Designing a minibinder against an archaeal ArnR1-like protein

A tyrosine at the start of a helix marked one edge of the binding site on this target, an archaeal ArnR1-like winged helix-turn-helix domain-containing protein. Beside it stretched a largely hydrophobic surface rich in phenylalanine. All structures and binding outcomes here are computed predictions, with no affinity measurements to support them.

Target sequence: MLLEEERKMSYRNQIKIIADILTVAKDYGEEDGVGITTLLRRANLSYSRLVKLLKDLIKAGLIIEIEKEKGSKYMISEKGIKFLEVYAQFEDFAQSFGLKL

Starting 94-residue binder: DSEEEESSSSEERRFKKLKKIFLKKLKRFFPVFLEVYVALGGDGEEFFREFKKLARRAHRNFARRARRRGIDTEEFREAFEEALEELREIARQQ

The two are predicted to dock like this:
């Protein structure tokens, strides 16, 4: 059973972290995907957290893993793009009603 | 008295349209975020409780703007609570 400390992050932090990772994959992974080093540099996560999150995002169909000889690359999926579109609308909504994100 | 009550009636019609858009957007965001949160191992009812806090803040801000313009917001409050119950039920199904 996992420790309860890992549940301290708000749902907002989790959704934002996902949106940030998907944005990096979209912006930097246009042709061959992005390597984990680029994701790590741009995410505010530990390596172990990022590896676990990537595994979960692949399982959820938001990220596509592409195996290469030098290690995996990661691309945003169509489902991931749709998630980012909804997230952008959510940010606009929050701003419209004076919500701090 | 027929057409010129429209200044007040026009604001009420605009408000009714805007509250529908408000509720529609909540109903669009919630299931998309919920699905991902649960797919990553999150608890759906926990997600609902946290999303509800944000939605209540937005509703409060929007309702306050309407009240400053003299618009009764009781029907909006009732529709909002009904929408929250719909979202809660969606979360329970996850």
């Amino acid at each position: 059973m996992l420790l309860e400390e890992e549940r301290k992050m708000s749902y907002r932090n989790q959704i934002k972290i996902i949106a940030d990772i998907l944005t990096v994959a979209k912006d930097y992974g246009e042709e061959d995907g992005v390597g984990i080093t680029t994701l790590l540099r741009r995410a505010n996560l530990s390596y172990s957290r990022l590896v676990k999150l990537l595994k979960d995002l692949i399982k959820a169909g938001l990220i596509i893993e592409i195996e290469k000889e030098k290690g995996s690359k990661y691309m945003i999926s169509e489902k991931g793009i749709k998630f980012l579109e909804v997230y952008a609308q959510f940010e606009d909504f929050a701003q419209s009603f004076g919500l701090k994100l | 008295d027929s057409e010129e009550e429209e200044s007040s009636s026009s604001e009420e019609r605009r408000f009714k349209k805007l509250k529908k858009i408000f509720l529609k957007k909540l109903k669009r965001f919630f299931p998309v975020f919920l699905e991902v949160y649960v797919a990553l191992g999150g608890d759906g009812e926990e997600f609902f409780r946290e999303f509800k806090k944000l939605a209540r803040r937005a509703h409060r801000n929007f309702a306050r703007r309407a009240r400053r313009r003299g618009i009764d917001t009781e029907e909006f409050r009732e529709a909002f609570e009904e929408a929250l119950e719909e979202l809660r039920e969606i979360a329970r199904q996850q």

The binder met the site with its first two helices. Helix 1 ran from target F97 and F93, across F90 and F83, to I18, while helix 2 reached from target Y11 to L99 and F97. Below, mutated residues always belong to the binder, and the partners they touch belong to the target. Each variant was built from the running best and compared with it.

The first variant carried F51V, L54E and R65P in helix 2. F51 had no steady partner, L54 lay against F90 and L99, and R65 hydrogen-bonded to the S96 backbone. The variant was predicted to bind worse. V51 reached L101 and E54 turned to K100 and L101, but F90 lost a nonpolar neighbor. Proline gave up the S96 bond and may have strained the helix.

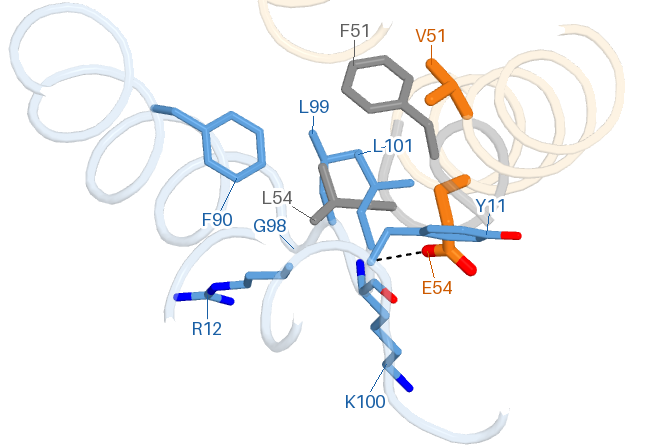
Binder mutations L54E and F51V near target F90, L99, K100 and L101, with old side chains gray, new ones orange and target residues blue. In every panel, a dashed line is a polar contact in that particular model; the discussion ignores those that don't recur across predictions.

Next came E3L, F29I, R57E and A63V. F29 in helix 1 touched Q89, F90 and F93, R57 in helix 2 grazed L99, and the other two made no lasting contact. This set outperformed the start in silico and became the running best. I29 settled against V86 and F90, and E57 against L99. The branched isoleucine may have fitted more neatly, and glutamate may have better suited nearby target R12, though neither was tested alone.

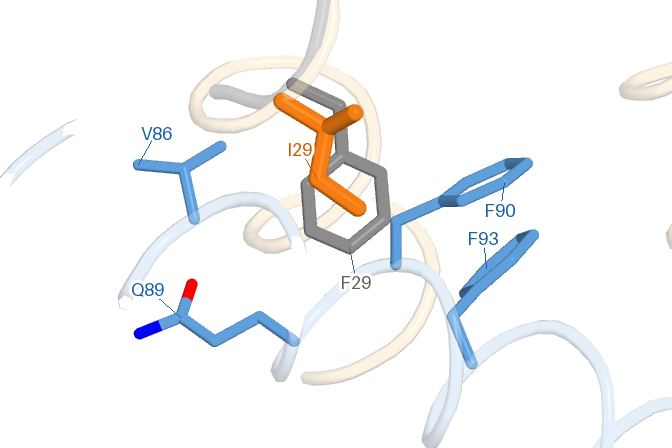
F29I with target V86, Q89, F90 and F93.

L18D, F22L, L26G and E35A all fell in helix 1. L18 brushed F97, F22 met F93 and F97, L26 met F93, and E35 formed a salt bridge with K79. Together they were predicted to diminish binding greatly. L22 kept both partners and D18 still brushed F97, but G26 and A35 lost theirs. Glycine probably both uncovered F93 and loosened the helix.

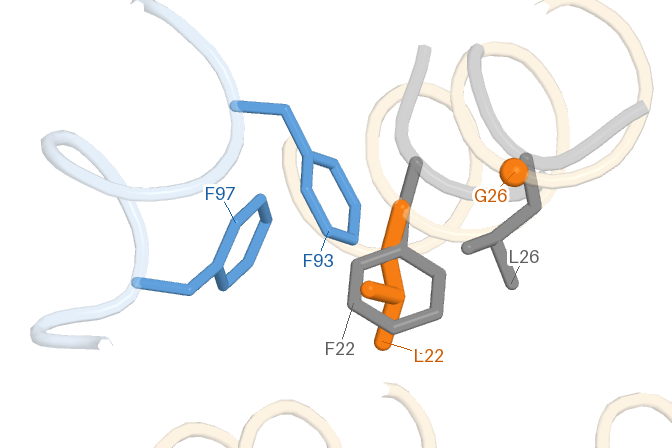
F22L and L26G with target F93 and F97.

Another variant combined F22W, I29D, N61Q and R65K. F22 and I29 covered hydrophobic surface, while N61 and R65 bonded to the target backbone from S96 to G98. It was predicted to bind far worse, and could not be placed reliably on the target. Burying aspartate against V86 and F90 was one plausible cost.

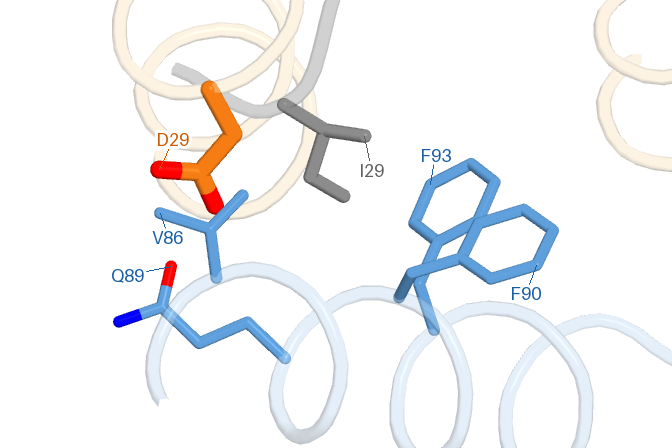
I29D laid onto the earlier design's pose, with target V86, Q89, F90 and F93.

Y37I, L54F and D72K followed. Y37 touched Y11, L54 touched R12, F90 and L99, and D72 sat in a loop without a partner. The combination was predicted to boost binding and became the running best. F54 spanned F90, F93, A94 and L99, apparently filling an aromatic hollow. I37 met both Y11 and I15, and binder D43 and E46 gained hydrogen bonds to Y11, perhaps because the smaller side chain made room.

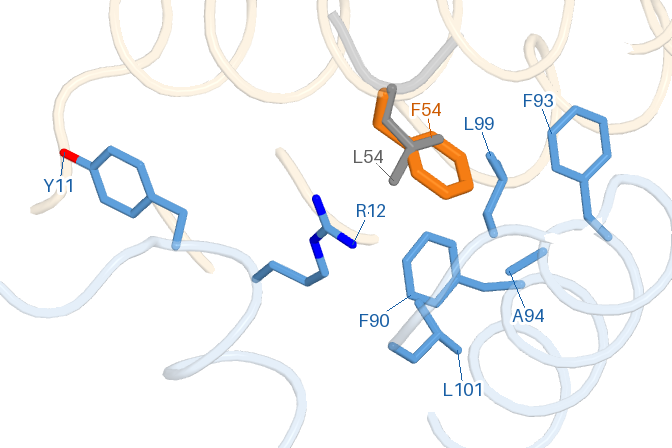
L54F with target F90, F93, A94 and L99.

R28A, F54Y and A58M altered the hydrogen bond to Q89, the newly placed phenylalanine, and an alanine facing F93 and F97. The variant underperformed in silico. A28 lost Q89, and although M58 added L99, Y54 left F90, F93 and A94 for R12. Its hydroxyl may have been unwelcome in the hollow.

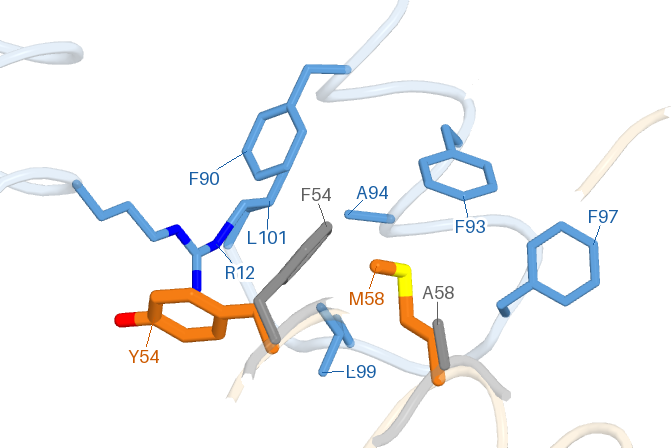
F54Y and A58M with target R12, F90, F93, F97 and L99.

F33Q, V36A, E46Y and E50Y touched both helices. F33 nestled among I15, F83, V86, Y87 and F90, V36 met L62 and F83, and both glutamates hydrogen-bonded to Y11. Binding was predicted to diminish. Q33 retained only I15 and F90, A36 lost L62, and the tyrosines touched Y11 without those bonds. Both nonpolar packing and polar anchoring seemed to suffer.

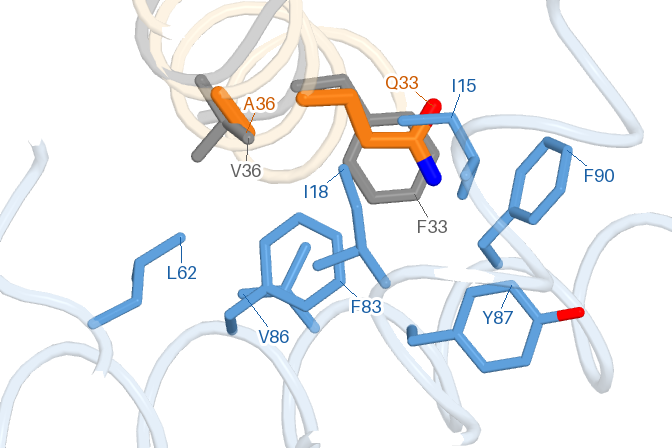
F33Q and V36A with target I15, L62, F83, V86, Y87 and F90.

L40M, F47A, E50Y and F54Y were then combined. L40 rested on I18, D56 and L57, F47 on Y11 and I15, E50 on S10 through R12, and F54 in its hollow. The result was predicted to bind much worse. M40 slid toward Q14, A47 touched nothing steadily, and Y54 again left F90. Y50 kept a backbone bond to R12, but this apparently could not offset the lost hydrophobic cover.

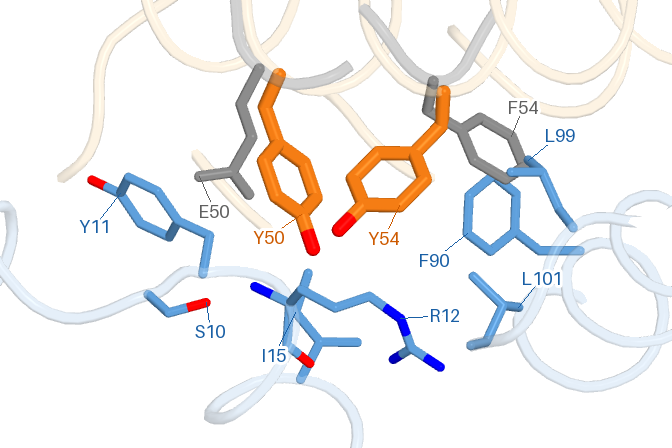
F54Y and E50Y with target Y11, R12, F90 and L99.

F22L, I37L, F47W and A58Y changed the pair facing F93 and F97 (22 and 58) and the pair facing Y11 and I15 (37 and 47). This variant underperformed badly in silico. The pose shifted, with Y58 bonding to E91, W47 moving to Q14, L22 losing F97 and L37 losing Y11. The larger rings probably could not fit the original arrangement.

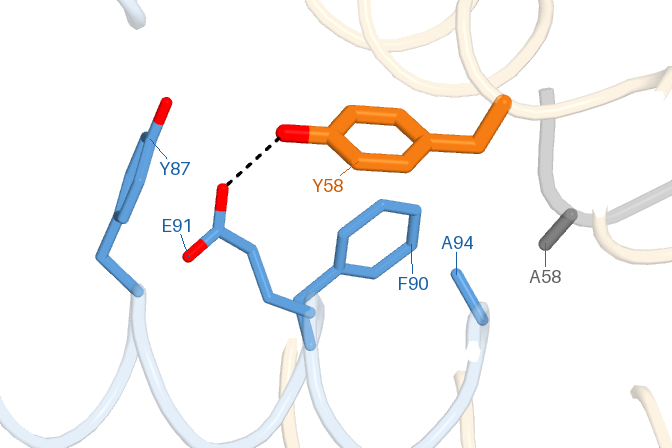
A58Y with target F90, E91 and A94, the old binder laid onto the new pose.

R28Y, L40M and F47R replaced the partners of Q89, of the I18 patch, and of Y11 and I15, respectively. They were predicted to diminish binding sharply. Again the binder moved: Y28 met V86, M40 lost L57, and R47 found no steady contact. A charged group seemed a poor substitute for a ring beside I15.

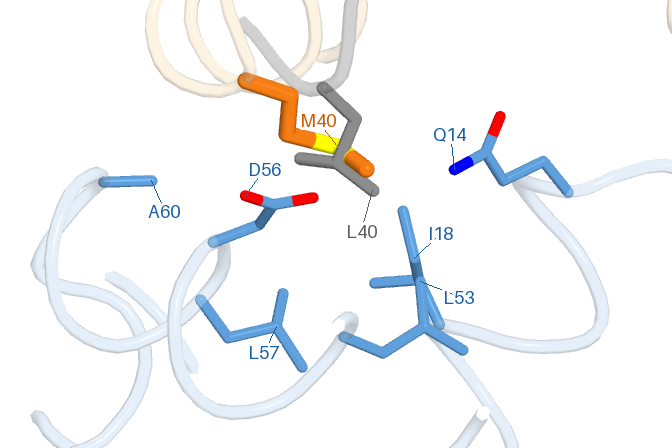
L40M with target Q14, I18, D56 and L57.

The set K25I, F33Y, I37L and F47L came next. K25 lay along F93, F33 filled its pocket, and I37 and F47 shared Y11 and I15. It was predicted to bind far worse. I25 and L37 kept their partners, while Y33 lost Y87 and L47 lost I15. These small contact changes did not fully explain so large a drop.

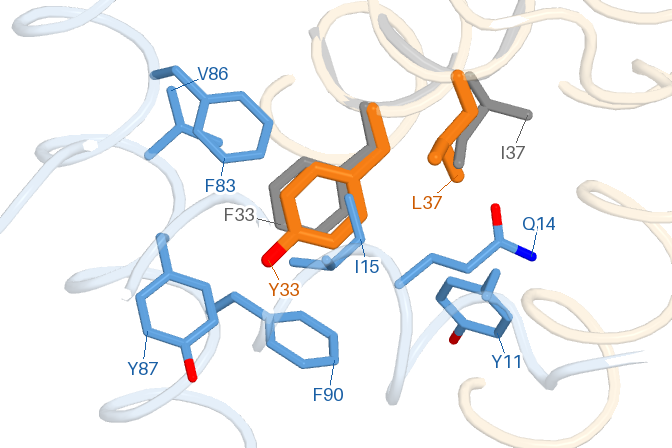
F33Y and I37L with target Y11, I15, F83, Y87 and F90.

E35Q, F47L and E50V addressed the K79 salt bridge, the ring beside I15, and the backbone bonds to Y11 and R12. In silico, the variant underperformed. Q35 only skimmed K79, L47 again missed I15, and V50 scarcely reached Y11. Valine cannot accept hydrogen bonds with its side chain, which likely contributed.

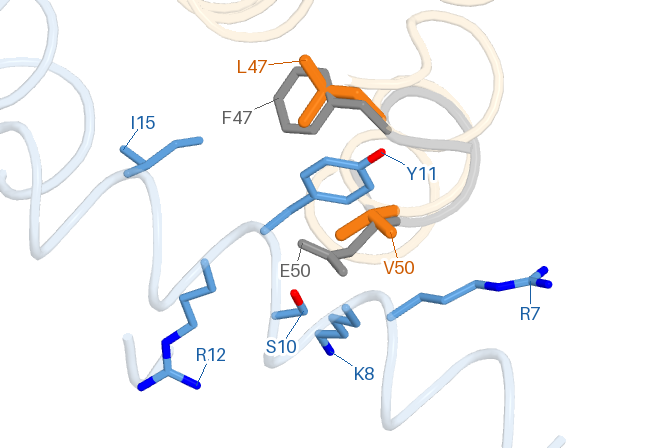
E50V and F47L with target S10, Y11, R12 and I15.

I29K, E57R and R65E each changed a charge. I29 had covered V86 and F90, E57 touched L99, and R65 met S96 and F97. Predicted binding diminished steeply. K29 abandoned the hydrophobic surface to bond with Q89, E65 lost contact, and R57 approached target R12, where like charges probably repelled.

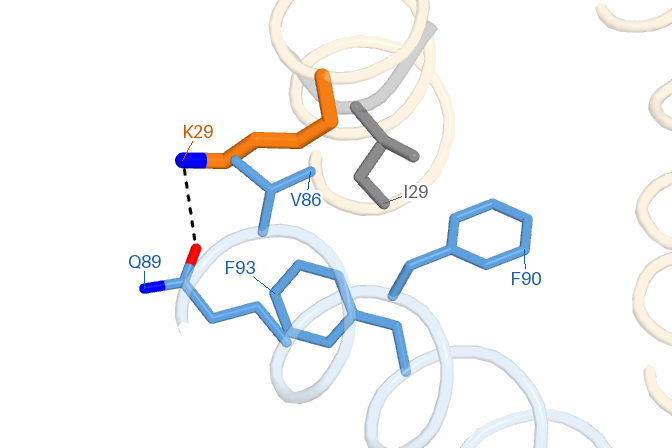
I29K with target V86, Q89, F90 and F93.

In helix 1, F33M, I37F and A39F replaced the pocket phenylalanine, the isoleucine beside Y11 and I15, and an alanine just reaching A60. The variant was predicted to bind far worse. F39 gained K59 and A60, but M33 kept only I15 and F90, and F37 merely brushed Q14. The bonds from binder D43 and E46 to Y11 vanished, consistent with a ring at 37 crowding that corner.

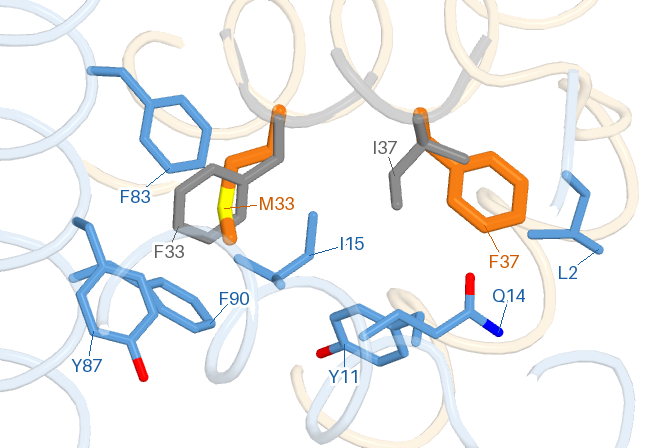
F33M and I37F with target Y11, Q14, I15, F83 and F90.

F22V, F54W and A58L reworked the side chains surrounding target F93, which all three originals touched. They underperformed the running best in silico. V22 held its partners and L58 added L99, but W54 lost F93, A94 and L99 and leaned toward R12. Enlarging both 54 and 58 may have overfilled the space.

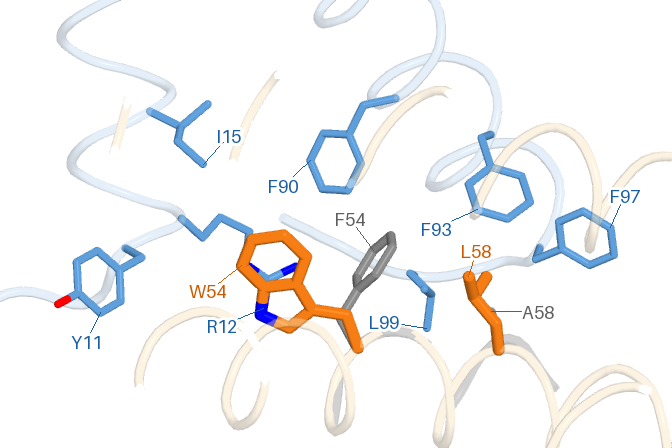
F54W and A58L with target R12, F90, F93, F97 and L99.

Another set comprised F22A, L26I, V32F and R65W. F22 and L26 adjoined F93, V32 touched F83 and V86, and R65 bonded to S96. It was predicted to diminish binding. A22 and I26 kept their partners and F32 added K82, but W65 lost contact, and binder V36 and L40 slipped from L62 and I18. The bulkier F32 may have lifted that end of the helix.

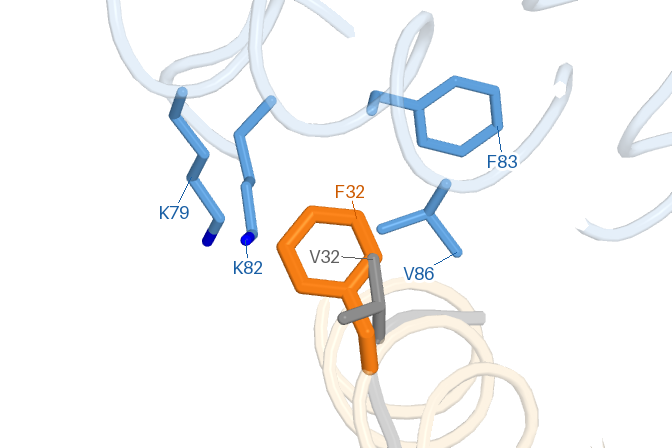
V32F with target K82, F83 and V86.

K25Y, F54D and A58I again changed three neighbors of target F93. The variant was predicted to bind worse. Y25 and I58 stayed against F93, while D54 formed a salt bridge with R12 and a hydrogen bond to Y11. These polar gains apparently did not repay leaving F90, F93 and A94.

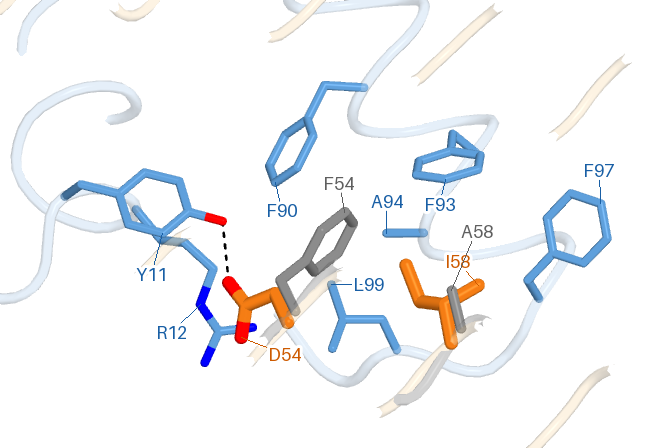
F54D and A58I with target Y11, R12, F90, F93 and F97.

R28L and L40F were joined by R77A and L87F in helix 3, away from the interface. R28 had bonded to Q89, and L40 had touched I18, D56 and L57. Predicted binding was essentially unchanged, and the running best was kept. L28 lay against V86 and Q89, and F40 added L53. The Q89 bond thus seemed dispensable, and the I18 patch able to accept a ring.

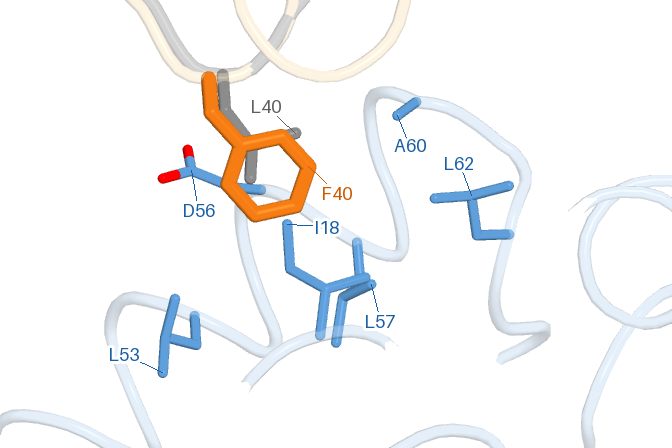
L40F with target I18, L53, D56 and L57.

I29N, G42F, F54W and E57F were also tried together. I29 covered V86 and F90, the loop residue G42 grazed Y11, F54 occupied the hollow, and E57 touched L99. This variant underperformed severely in silico. F42 reached Y11 and Q14, and the other three kept their partners, so contacts alone explained little. Polar N29 against a nonpolar surface may have been costly, as may losing the loop glycine, since the neighboring binder D43 lost its bond to Y11.

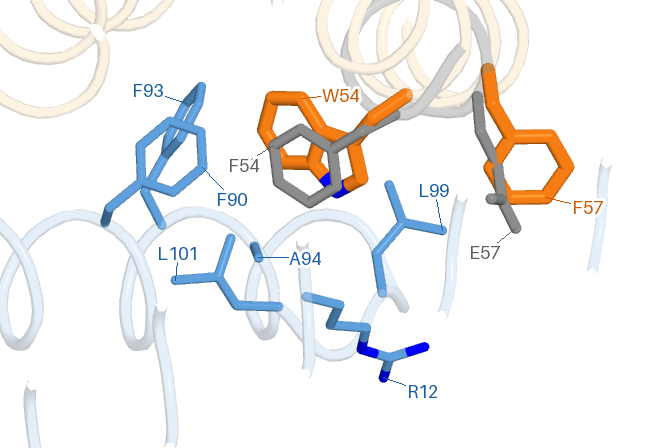
F54W and E57F with target F90, F93, A94 and L99.

The best design overall came from the fifth variant. It carried E3L, F29I, Y37I, L54F, R57E, A63V and D72K, had a confidently modelled interface, and was predicted to bind far better than the start.

Final sequence: DSLEEESSSSEERRFKKLKKIFLKKLKRIFPVFLEVIVALGGDGEEFFREFKKFAREAHRNFVRRARRRGIKTEEFREAFEEALEELREIARQQ

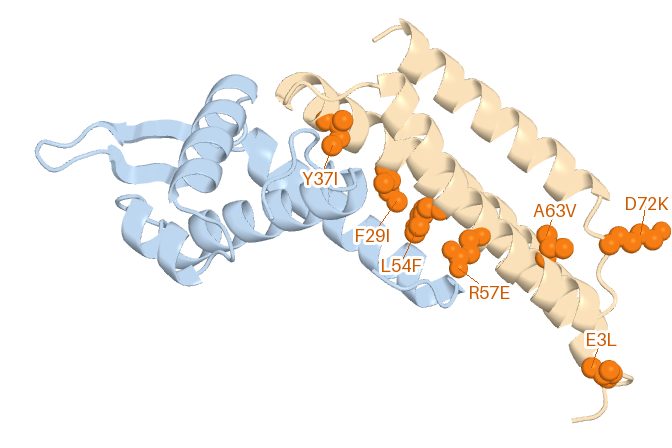
The final complex, with the target pale blue, the binder pale orange and side chains that differ from the start as orange spheres.

Because mutations came in groups, the lessons for single positions remained inferences. The predictions favored a continuous hydrophobic face, with binder phenylalanines at 33 in the F83 and Y87 pocket, at 54 against F90 and F93, at 47 against Y11 and I15, and at 22 against F93 and F97. They favored isoleucine at 29 and 37, small alanine at 58, and leucine or phenylalanine at 40. At the rim, they favored glutamates at 46 and 50 for target Y11, at 35 for K79 and at 57 near R12, along with arginine at 65 for the S96 backbone. They disfavored polar groups at 29, 33 and 54, extra bulk at 37 and 58, methionine at 40, and every replacement tried for F47.